# Editing a minibinder against a class 2 adenylate cyclase

The target was a thermophilic class 2 adenylate cyclase from Chloracidobacterium.

Target sequence: MSHVEAEIKLAGETFDELYQRLIAAGCTLELVTPRHFEDNWLFDTPTRSLLASRQALRVRLRDDLPQATLTHKGPPARTAGNEAKGQQEQGRQAKVREEIELTVSDGRALMRLLERLGFEKVFRYQKFRTTYRLTHPTGLTLWAMFDETPIGWFLELEGDETTLERLVAQLGLGPGDYLTDAYPRLQAERCRAAGRPLEDMTFTLLTGNGR

Starting 94-residue minibinder: DAALEEFIRFARNELFLYAFSDDDEFQDFLAELMRLIEELLEDPEGRREIRRRIRRLIYRHRRRVGEILNDRQLRILARGASGDDDDDDDFFRR

Co-folded model of the target and the binder:
């Protein structure tokens, strides 16, 4: 039986709000990865040729690790052998994006290399992430990532699709109550709604003038 | 030609971020739009025809684009696709 993974994002005002919603649903949470800082840059060419072919390129730095992560996502495609219409009524045939991920010893040198190759930084987004293992009262488990971002708190739940759907229902949420957009889109929407110019999703520091 | 420059900057910087969603129709729109913008910049002699193709692309997706973008963003698209003269709001009249 194939295993189907899913991910959703819930917005909240505070960590405690999101945490207590899971507790009230009867879940237990075991800390797996302590809170750490993530600094992400999206790259593309000046003409946005990656976007034009539905690709994405990201460099991620973490404050708790010396290595960076380079991630490339390819355009959506069906699985190899592409008989997608054969089982369309069951919805088992999800779009698949090939993903290449490399650990790189020097992320800042990597970013300089990308710029020399003709890419440029297009967008920067930051967050603090804390990861828990969530156990539902039924014994089913999920990953729970609490993200503290410049635009608010978010809880990402990842795991078996059926388990995730059950938990969302127990939280009193329908499909319209959770988000599937990535942070770059959420930041763009927040700037638009606030009537402000588009800007990176970065924390403001007393000593910094990041823009 | 200021309207065209504003349109290109808007597409490359602001609309780019809208690609990070699960909206397949809007993502297809953005990908095709970026391809047409590249063609427009590389072929000055074909600019009028490429802008016509951009207008047709916007029209094809006008419902979804109008649901996602606000009035300011829609005006930037319309002006950039049509040039300085005109009836830019025809794409999104209801």
């Amino acid at each position: 039986m194939s295993h189907v993974e899913a991910e959703i994002k819930l917005a909240g005002e505070t960590f405690d709000e999101l945490y207590q919603r899971l507790i009230a649903a009867g879940c237990t949470l075991e800390l797996v990865t302590p809170r750490h800082f993530e600094d992400n840059w999206l790259f593309d060419t000046p003409t946005r040729s990656l976007l034009a072919s539905r690709q994405a390129l990201r460099v991620r730095l973490r404050d708790d690790l010396p290595q960076a992560t380079l991630t490339h996502k390819g355009p959506p495609a069906r699985t190899a052998g592409n008989e997608a219409k054969g089982q369309q009524e069951q919805g088992r045939q999800a779009k698949v994006r090939e993903e290449i991920e490399l650990t790189v010893s020097d992320g800042r040198a990597l970013m300089r290399l990308l710029e020399r190759l003709g890419f440029e930084k297009v967008f920067r987004y930051q967050k603090f992430r804390t990861t828990y293992r969530l156990t539902h009262p039924t014994g089913l488990t999920l990953w729970a990532m609490f993200d503290e971002t410049p635009i608010g708190w978010f809880l990402e739940l990842e795991g078996d699709e059926t388990t995730l759907e059950r938990l969302v229902a127990q939280l009193g949420l329908g499909p319209g109550d959770y988000l599937t957009d990535a942070y770059p889109r959420l930041q763009a929407e927040r700037c638009r709604a606030a009537g402000r110019p588009l800007e990176d999703m970065t924390f403001t520091l007393l000593t910094g003038n990041g823009r | 030609d200021a309207a065209l420059e504003e349109f290109i900057r808007f597409a490359r910087n602001e609309l780019f971020l809208y690609a990070f969603s699960d909206d397949d129709e809007f993502q297809d729109f953005l990908a095709e739009l970026m391809r047409l913008i590249e063609e427009l910049l590389e072929d000055p002699e074909g600019r009028r025809e490429i802008r016509r193709r951009i207008r047709r692309l916007i029209y094809r997706h006008r419902r979804r684009v109008g649901e996602i973008l606000n009035d300011r963003q829609l005006r930037i698209l319309a002006r950039g696709a049509s040039g300085d003269d005109d009836d830019d709001d025809d794409f999104f009249r209801r």

The target's site combined a hydrophobic patch, including Leu42, Leu51, Val122 and Pro184, with a basic border of Arg48, Arg54, Lys95, Arg185 and Arg192. The binder's first helix and following loop covered the patch, while its second helix ran past target Ala52 and Arg54.

All structures and effects on binding were computed, not measured. Each mutant was compared with the parent sequence, the best design up to that point, and its edits were kept only if it ranked higher.

## L17M + Q73E

L17M + Q73E ranked lower than the starting design. In helix 1, methionine kept leucine's contacts with target Phe123, Pro184, Ala188 and Leu198, and the new glutamate in helix 4 formed a salt bridge with target Arg192. However, binder Phe16 lost some packing and Phe20 lost its backbone hydrogen bond to target Ala182, perhaps outweighing that bridge.

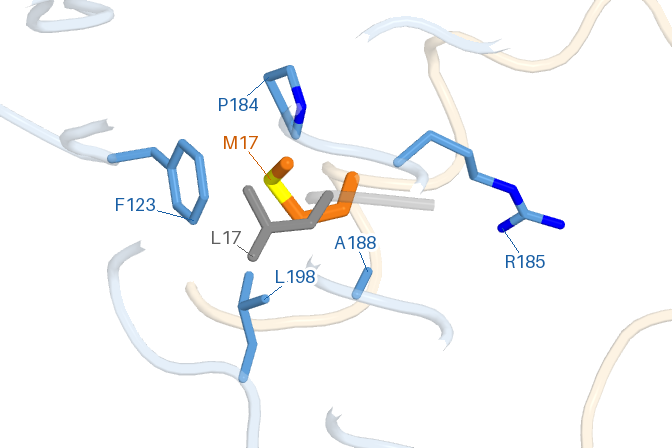
L17M beside target Phe123, Pro184 and Leu198, with the old side chain gray, the new one orange and target residues blue. Dashes in these pictures mark polar contacts in a single prediction; the text counts only contacts that most of the models share.

## L17I + F20H

Computed binding went down sharply with L17I + F20H. Binder Leu17 and the loop residue Phe20 had both rested against target Pro184, and the mutant could not be placed reliably. A β-branched helix residue or a more polar ring may have suited the patch poorly.

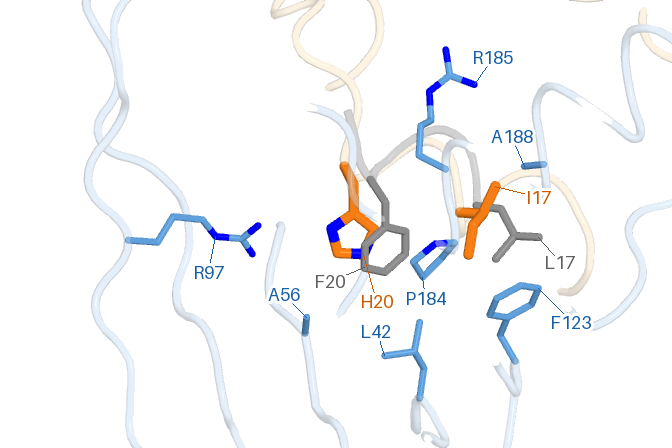
L17I and F20H near target Leu42, Phe123 and Pro184.

## R12K + R35H

R12K + R35H was predicted to weaken binding. Lysine in helix 1 preserved the hydrogen bonds to target Pro46 and Arg48 but lost packing against Thr47. In helix 2, the shorter histidine gave up arginine's hydrogen bond to the backbone of target Ala52, suggesting that reach mattered.

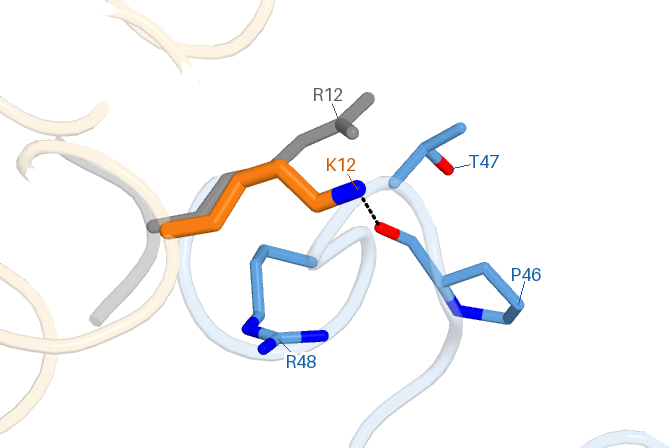
R12K beside target Pro46, Thr47 and Arg48.

## Y18H + D28P

Y18H + D28P ranked far lower. Binder Tyr18 had lain against target Arg185, and binder Asp28 had paired with target Arg54. No dependable complex emerged, but proline removed a charge and could have distorted helix 2.

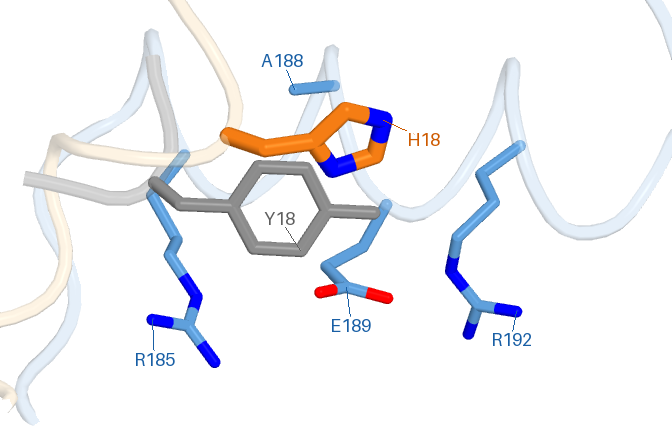
Y18H near target Arg185 and Ala188.

## F16Y + S21E + A31L

Predicted binding was much weaker for F16Y + S21E + A31L. Binder Phe16 had contacted target Leu51 and Val122, while binder Ala31 sat against target Ala52 and Arg54. Every edit enlarged a side chain, so crowding was plausible, though the mutant's placement was too uncertain to tell.

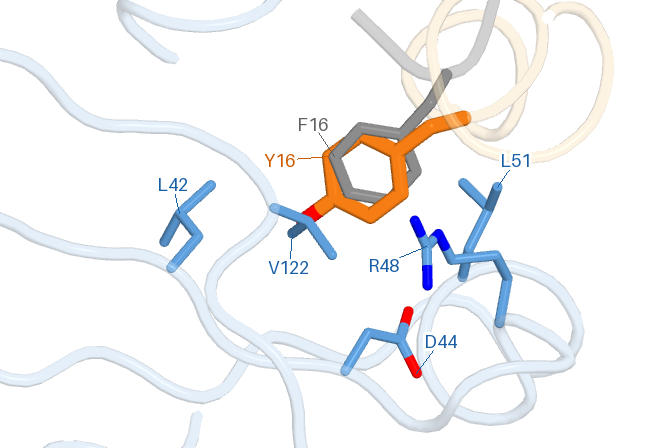
F16Y among target Asp44, Leu51 and Val122.

## L17G + M34L

L17G + M34L ranked far higher and became the parent sequence. Gly17 traded leucine's hydrophobic contacts for a backbone-to-backbone hydrogen bond with target Arg185, and binder Phe16 gained packing against target Leu42 and Phe123. In helix 2, Leu34 kept methionine's contacts with target Arg48, Leu51 and Ala52. Removing a side chain may have let helix 1 settle closer, although neither edit was tested alone.

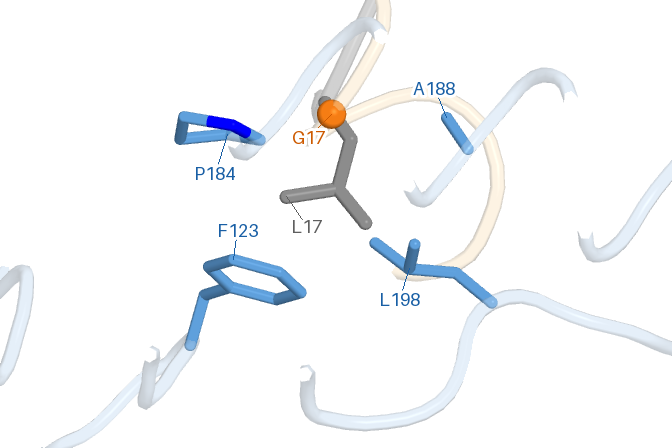
L17G beside target Phe123, Pro184, Ala188 and Leu198.

## E14L + F20Y + R72E

E14L + F20Y + R72E sent computed binding far down. Binder Glu14 had touched target Pro197, with helix 4's Arg72 nearby, and binder Phe20 had covered target Leu42 and Pro184. Without a trustworthy model of the mutant, the loss could not be traced to one edit.

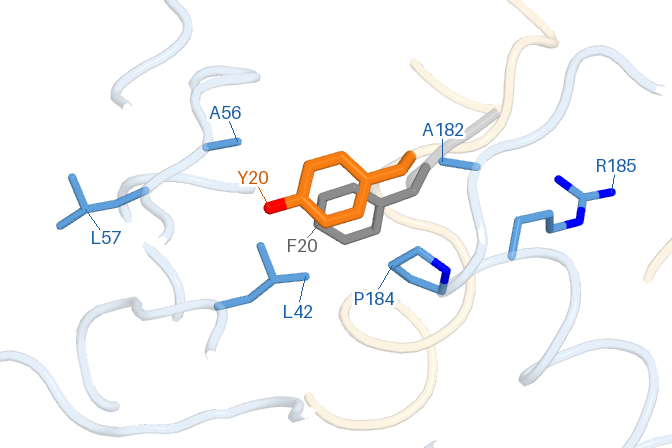
F20Y, overlaid on the parent's pose, near target Leu42, Ala56 and Pro184.

## D28E + E38L

D28E + E38L was predicted to weaken binding greatly. Despite keeping its charge, binder Glu28 lost the salt bridge to target Arg54. Binder Leu38 still touched target Thr47 but could not hydrogen-bond to it as glutamate had. Helix 2 apparently depended on well-placed polar groups.

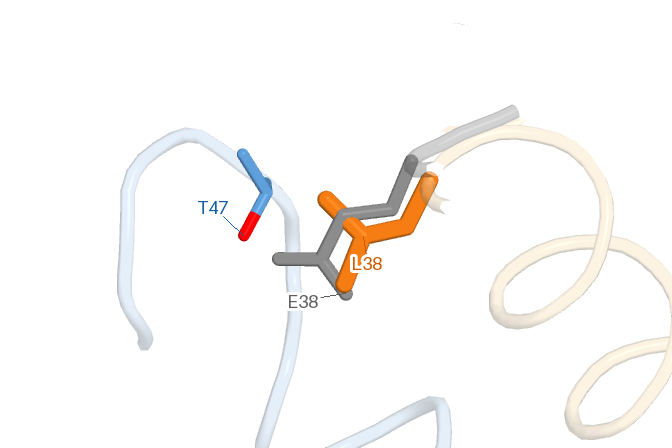
E38L beside target Thr47.

## E14L + A31G + N70T

E14L + A31G + N70T ranked far below the parent sequence. The replaced residues had contacted target Pro197, Ala52 and Arg192, respectively, and no reliable arrangement was found afterward. Glycine may have loosened helix 2, though this mutant also shared E14L with an earlier low-ranking one.

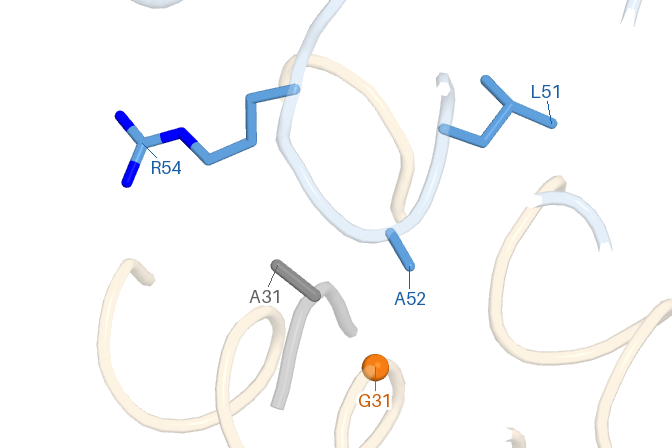
A31G near target Leu51, Ala52 and Arg54.

## F16P + D24E + L34M

With F16P + D24E + L34M, predicted binding was far weaker. Binder Glu24 and Met34 kept their predecessors' contacts, but Pro16 no longer reached target Leu42 or Phe123. Hydrogen bonds from binder Asn13 and Gly17 also disappeared, consistent with proline disturbing helix 1.

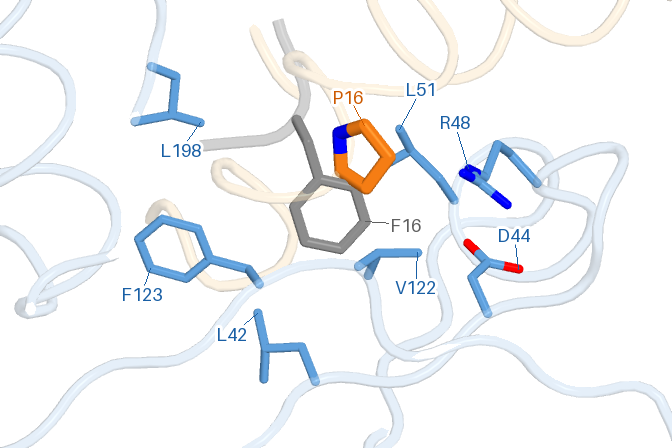
F16P among target Leu42, Leu51, Val122 and Phe123.

## Y18E + Q73K

Computed binding dropped steeply for Y18E + Q73K. Binder Tyr18 had packed against target Arg185 and Ala188, and binder Gln73 against target Arg192. The new pose was uncertain, but losing the ring and putting lysine near arginine could both have hurt.

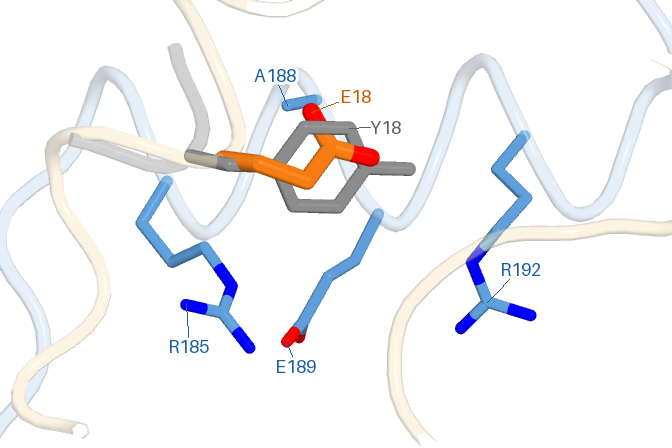
Y18E, overlaid on the parent's pose, near target Arg185, Ala188 and Glu189.

## D22G + Q27E

D22G + Q27E left predicted binding about unchanged, so the parent sequence stayed. Glycine removed the loop's hydrogen bond to target Thr180, along with a close like-charge approach to target Asp181. In helix 2, Glu27 added a salt bridge to target Arg54. Gains and losses may have cancelled.

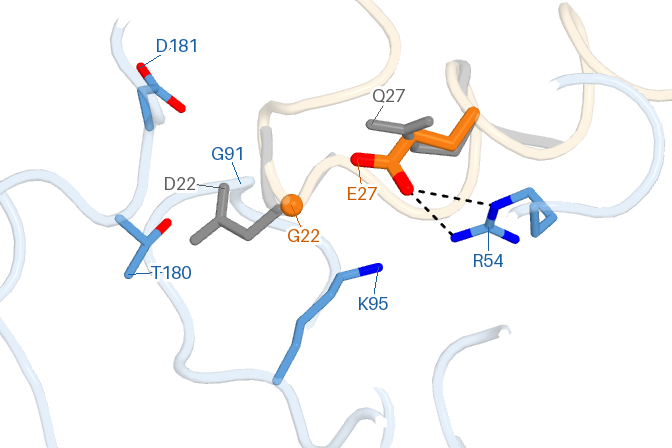
D22G and Q27E near target Arg54, Lys95, Thr180 and Asp181.

## I68L + R72Y

I68L + R72Y ranked much lower. Leu68 in helix 3 lost the backbone hydrogen bond to target Arg192, and binder Tyr72 found no lasting partner. The binder shifted, moving its Phe16 away from target Leu42 and Arg48 toward Pro184 and Leu198, so peripheral edits seemed able to disturb the centre.

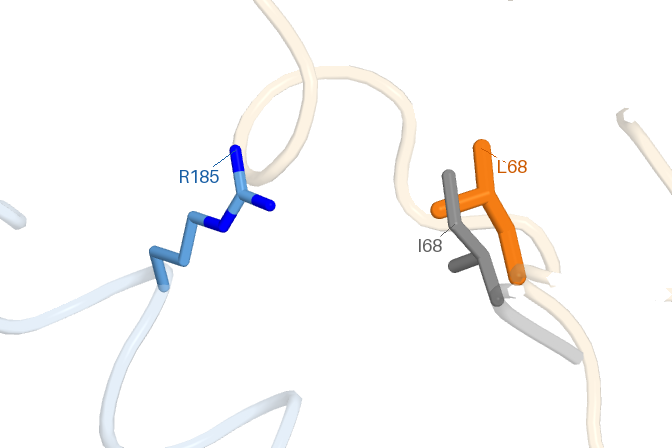
I68L with target Arg185.

## D24E + I68T

D24E + I68T was predicted to strengthen binding, and both edits were carried forward. Glu24 in helix 2 kept the salt bridge to target Arg54 and, perhaps through its extra length, also packed against target Lys95. Binder Thr68 preserved the backbone bond to target Arg192. Elsewhere, binder Phe20 reached target Leu51, and binder Gln27 hydrogen-bonded to target Arg54.

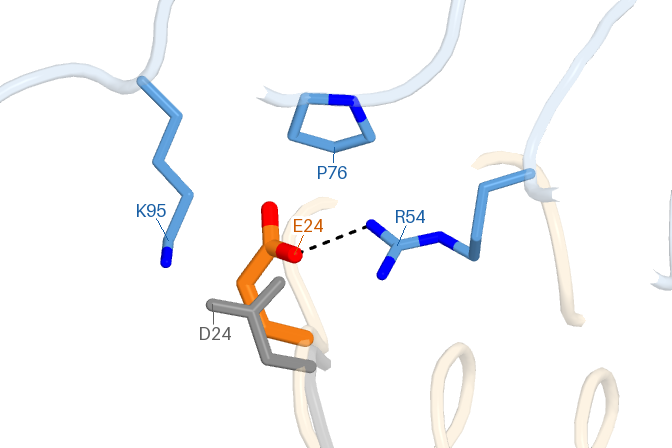
D24E beside target Arg54, Pro76 and Lys95.

## E14M + D28Q

Predicted binding became much weaker with E14M + D28Q. Binder Glu14 had met target Pro197, and neutral glutamine could not reproduce Asp28's salt bridge to target Arg54. No convincing pose remained, possibly because the basic site favored the lost acids.

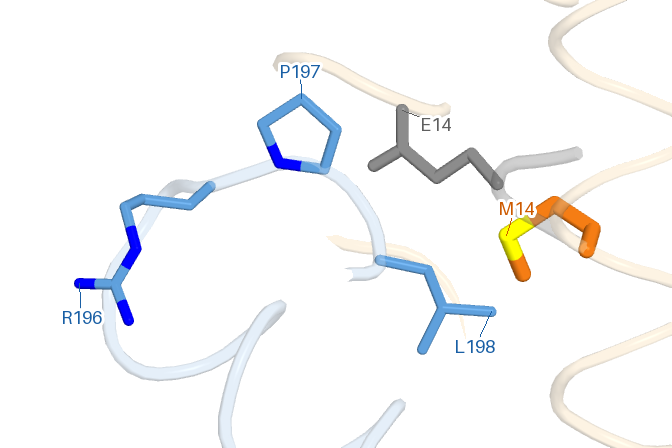
E14M, overlaid on the parent's pose, near target Arg196, Pro197 and Leu198.

## L69F + R72Q

Computed binding went down with L69F + R72Q. The loop's new phenylalanine only grazed target Arg192, as leucine had, and glutamine lost arginine's faint contact around target Arg196. Binder Phe20 left target Leu51, but hydrogen bonds appeared elsewhere, so the contacts did not clearly explain the decline.

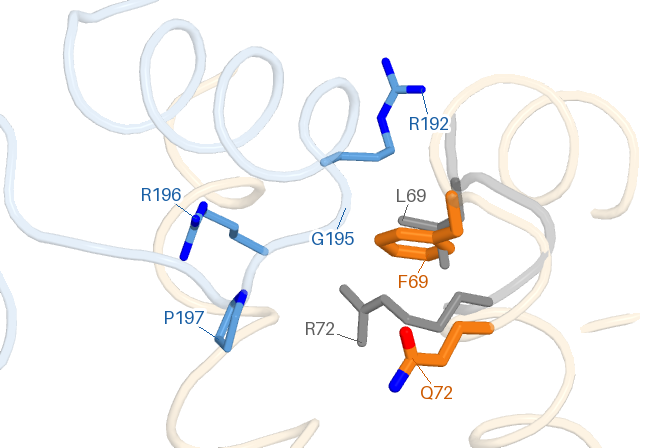
L69F and R72Q near target Arg192, Arg196 and Pro197.

## S21D + D22G + Q27M

S21D + D22G + Q27M ranked far lower. The edited loop lost hydrogen bonds to target Thr180, Asp181 and Arg185, while methionine kept only glutamine's packing against target Arg54. Since D22G had been tolerated earlier, the other edits or the combination probably caused the drop.

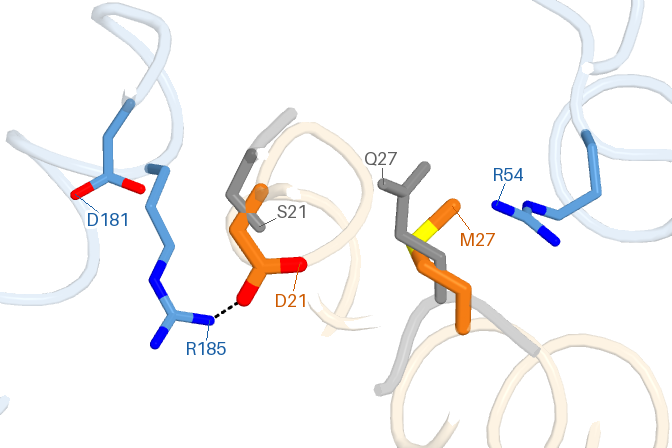
S21D and Q27M near target Arg54, Asp181 and Arg185.

## F16I + F20Y + S21G

Computed binding went up with F16I + F20Y + S21G, which became the parent sequence. The smaller Ile16 held on to target Arg48, Leu51 and Val122 but released Leu42 and Phe123. Binder Tyr20 added target Ala56 to its packing while losing the backbone bond to Ala182. Gly21 gave up serine's hydrogen bond to target Arg185, which now paired with binder Asp23, perhaps helped by a more flexible loop.

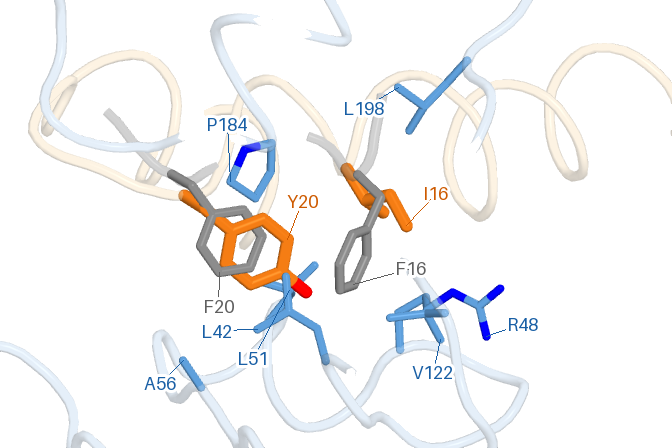
F16I and F20Y among target Leu42, Leu51, Ala56 and Val122.

## What the target wants from a binder

The best design overall carried F16I + L17G + F20Y + S21G + D24E + M34L + I68T. It ranked far higher than the start, with a confidently predicted interface.

Final sequence: DAALEEFIRFARNELIGYAYGDDEEFQDFLAELLRLIEELLEDPEGRREIRRRIRRLIYRHRRRVGETLNDRQLRILARGASGDDDDDDDFFRR

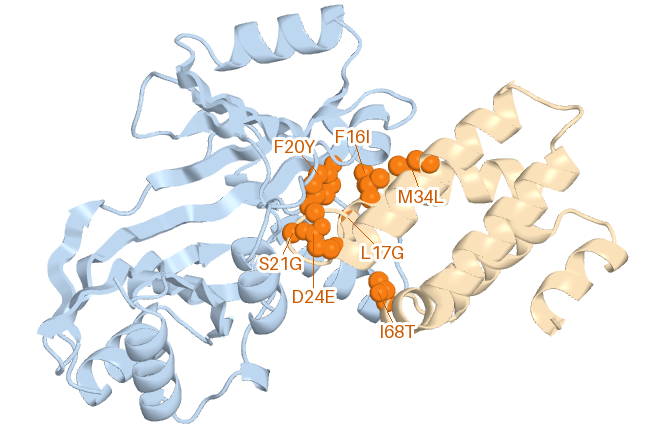
The final complex, with the target pale blue, the binder pale orange and side chains that differ from the start as orange spheres.

The predictions favored hydrophobic packing around target Leu51, supplied by binder Ile16, Tyr20 and Leu34, together with glycine at 17 and tyrosine at 18 against target Arg185. At the border, they favored binder Glu24, Gln27 and Asp28 facing target Arg54, and a backbone hydrogen bond from position 68 to target Arg192.

They disfavored combinations that put proline in the contacting helices, made binder Glu14 or Glu38 hydrophobic, or replaced binder Tyr18, Asp28 or Arg72. These preferences came from grouped edits, and context mattered: F20Y and D24E each appeared in both higher- and lower-ranking mutants.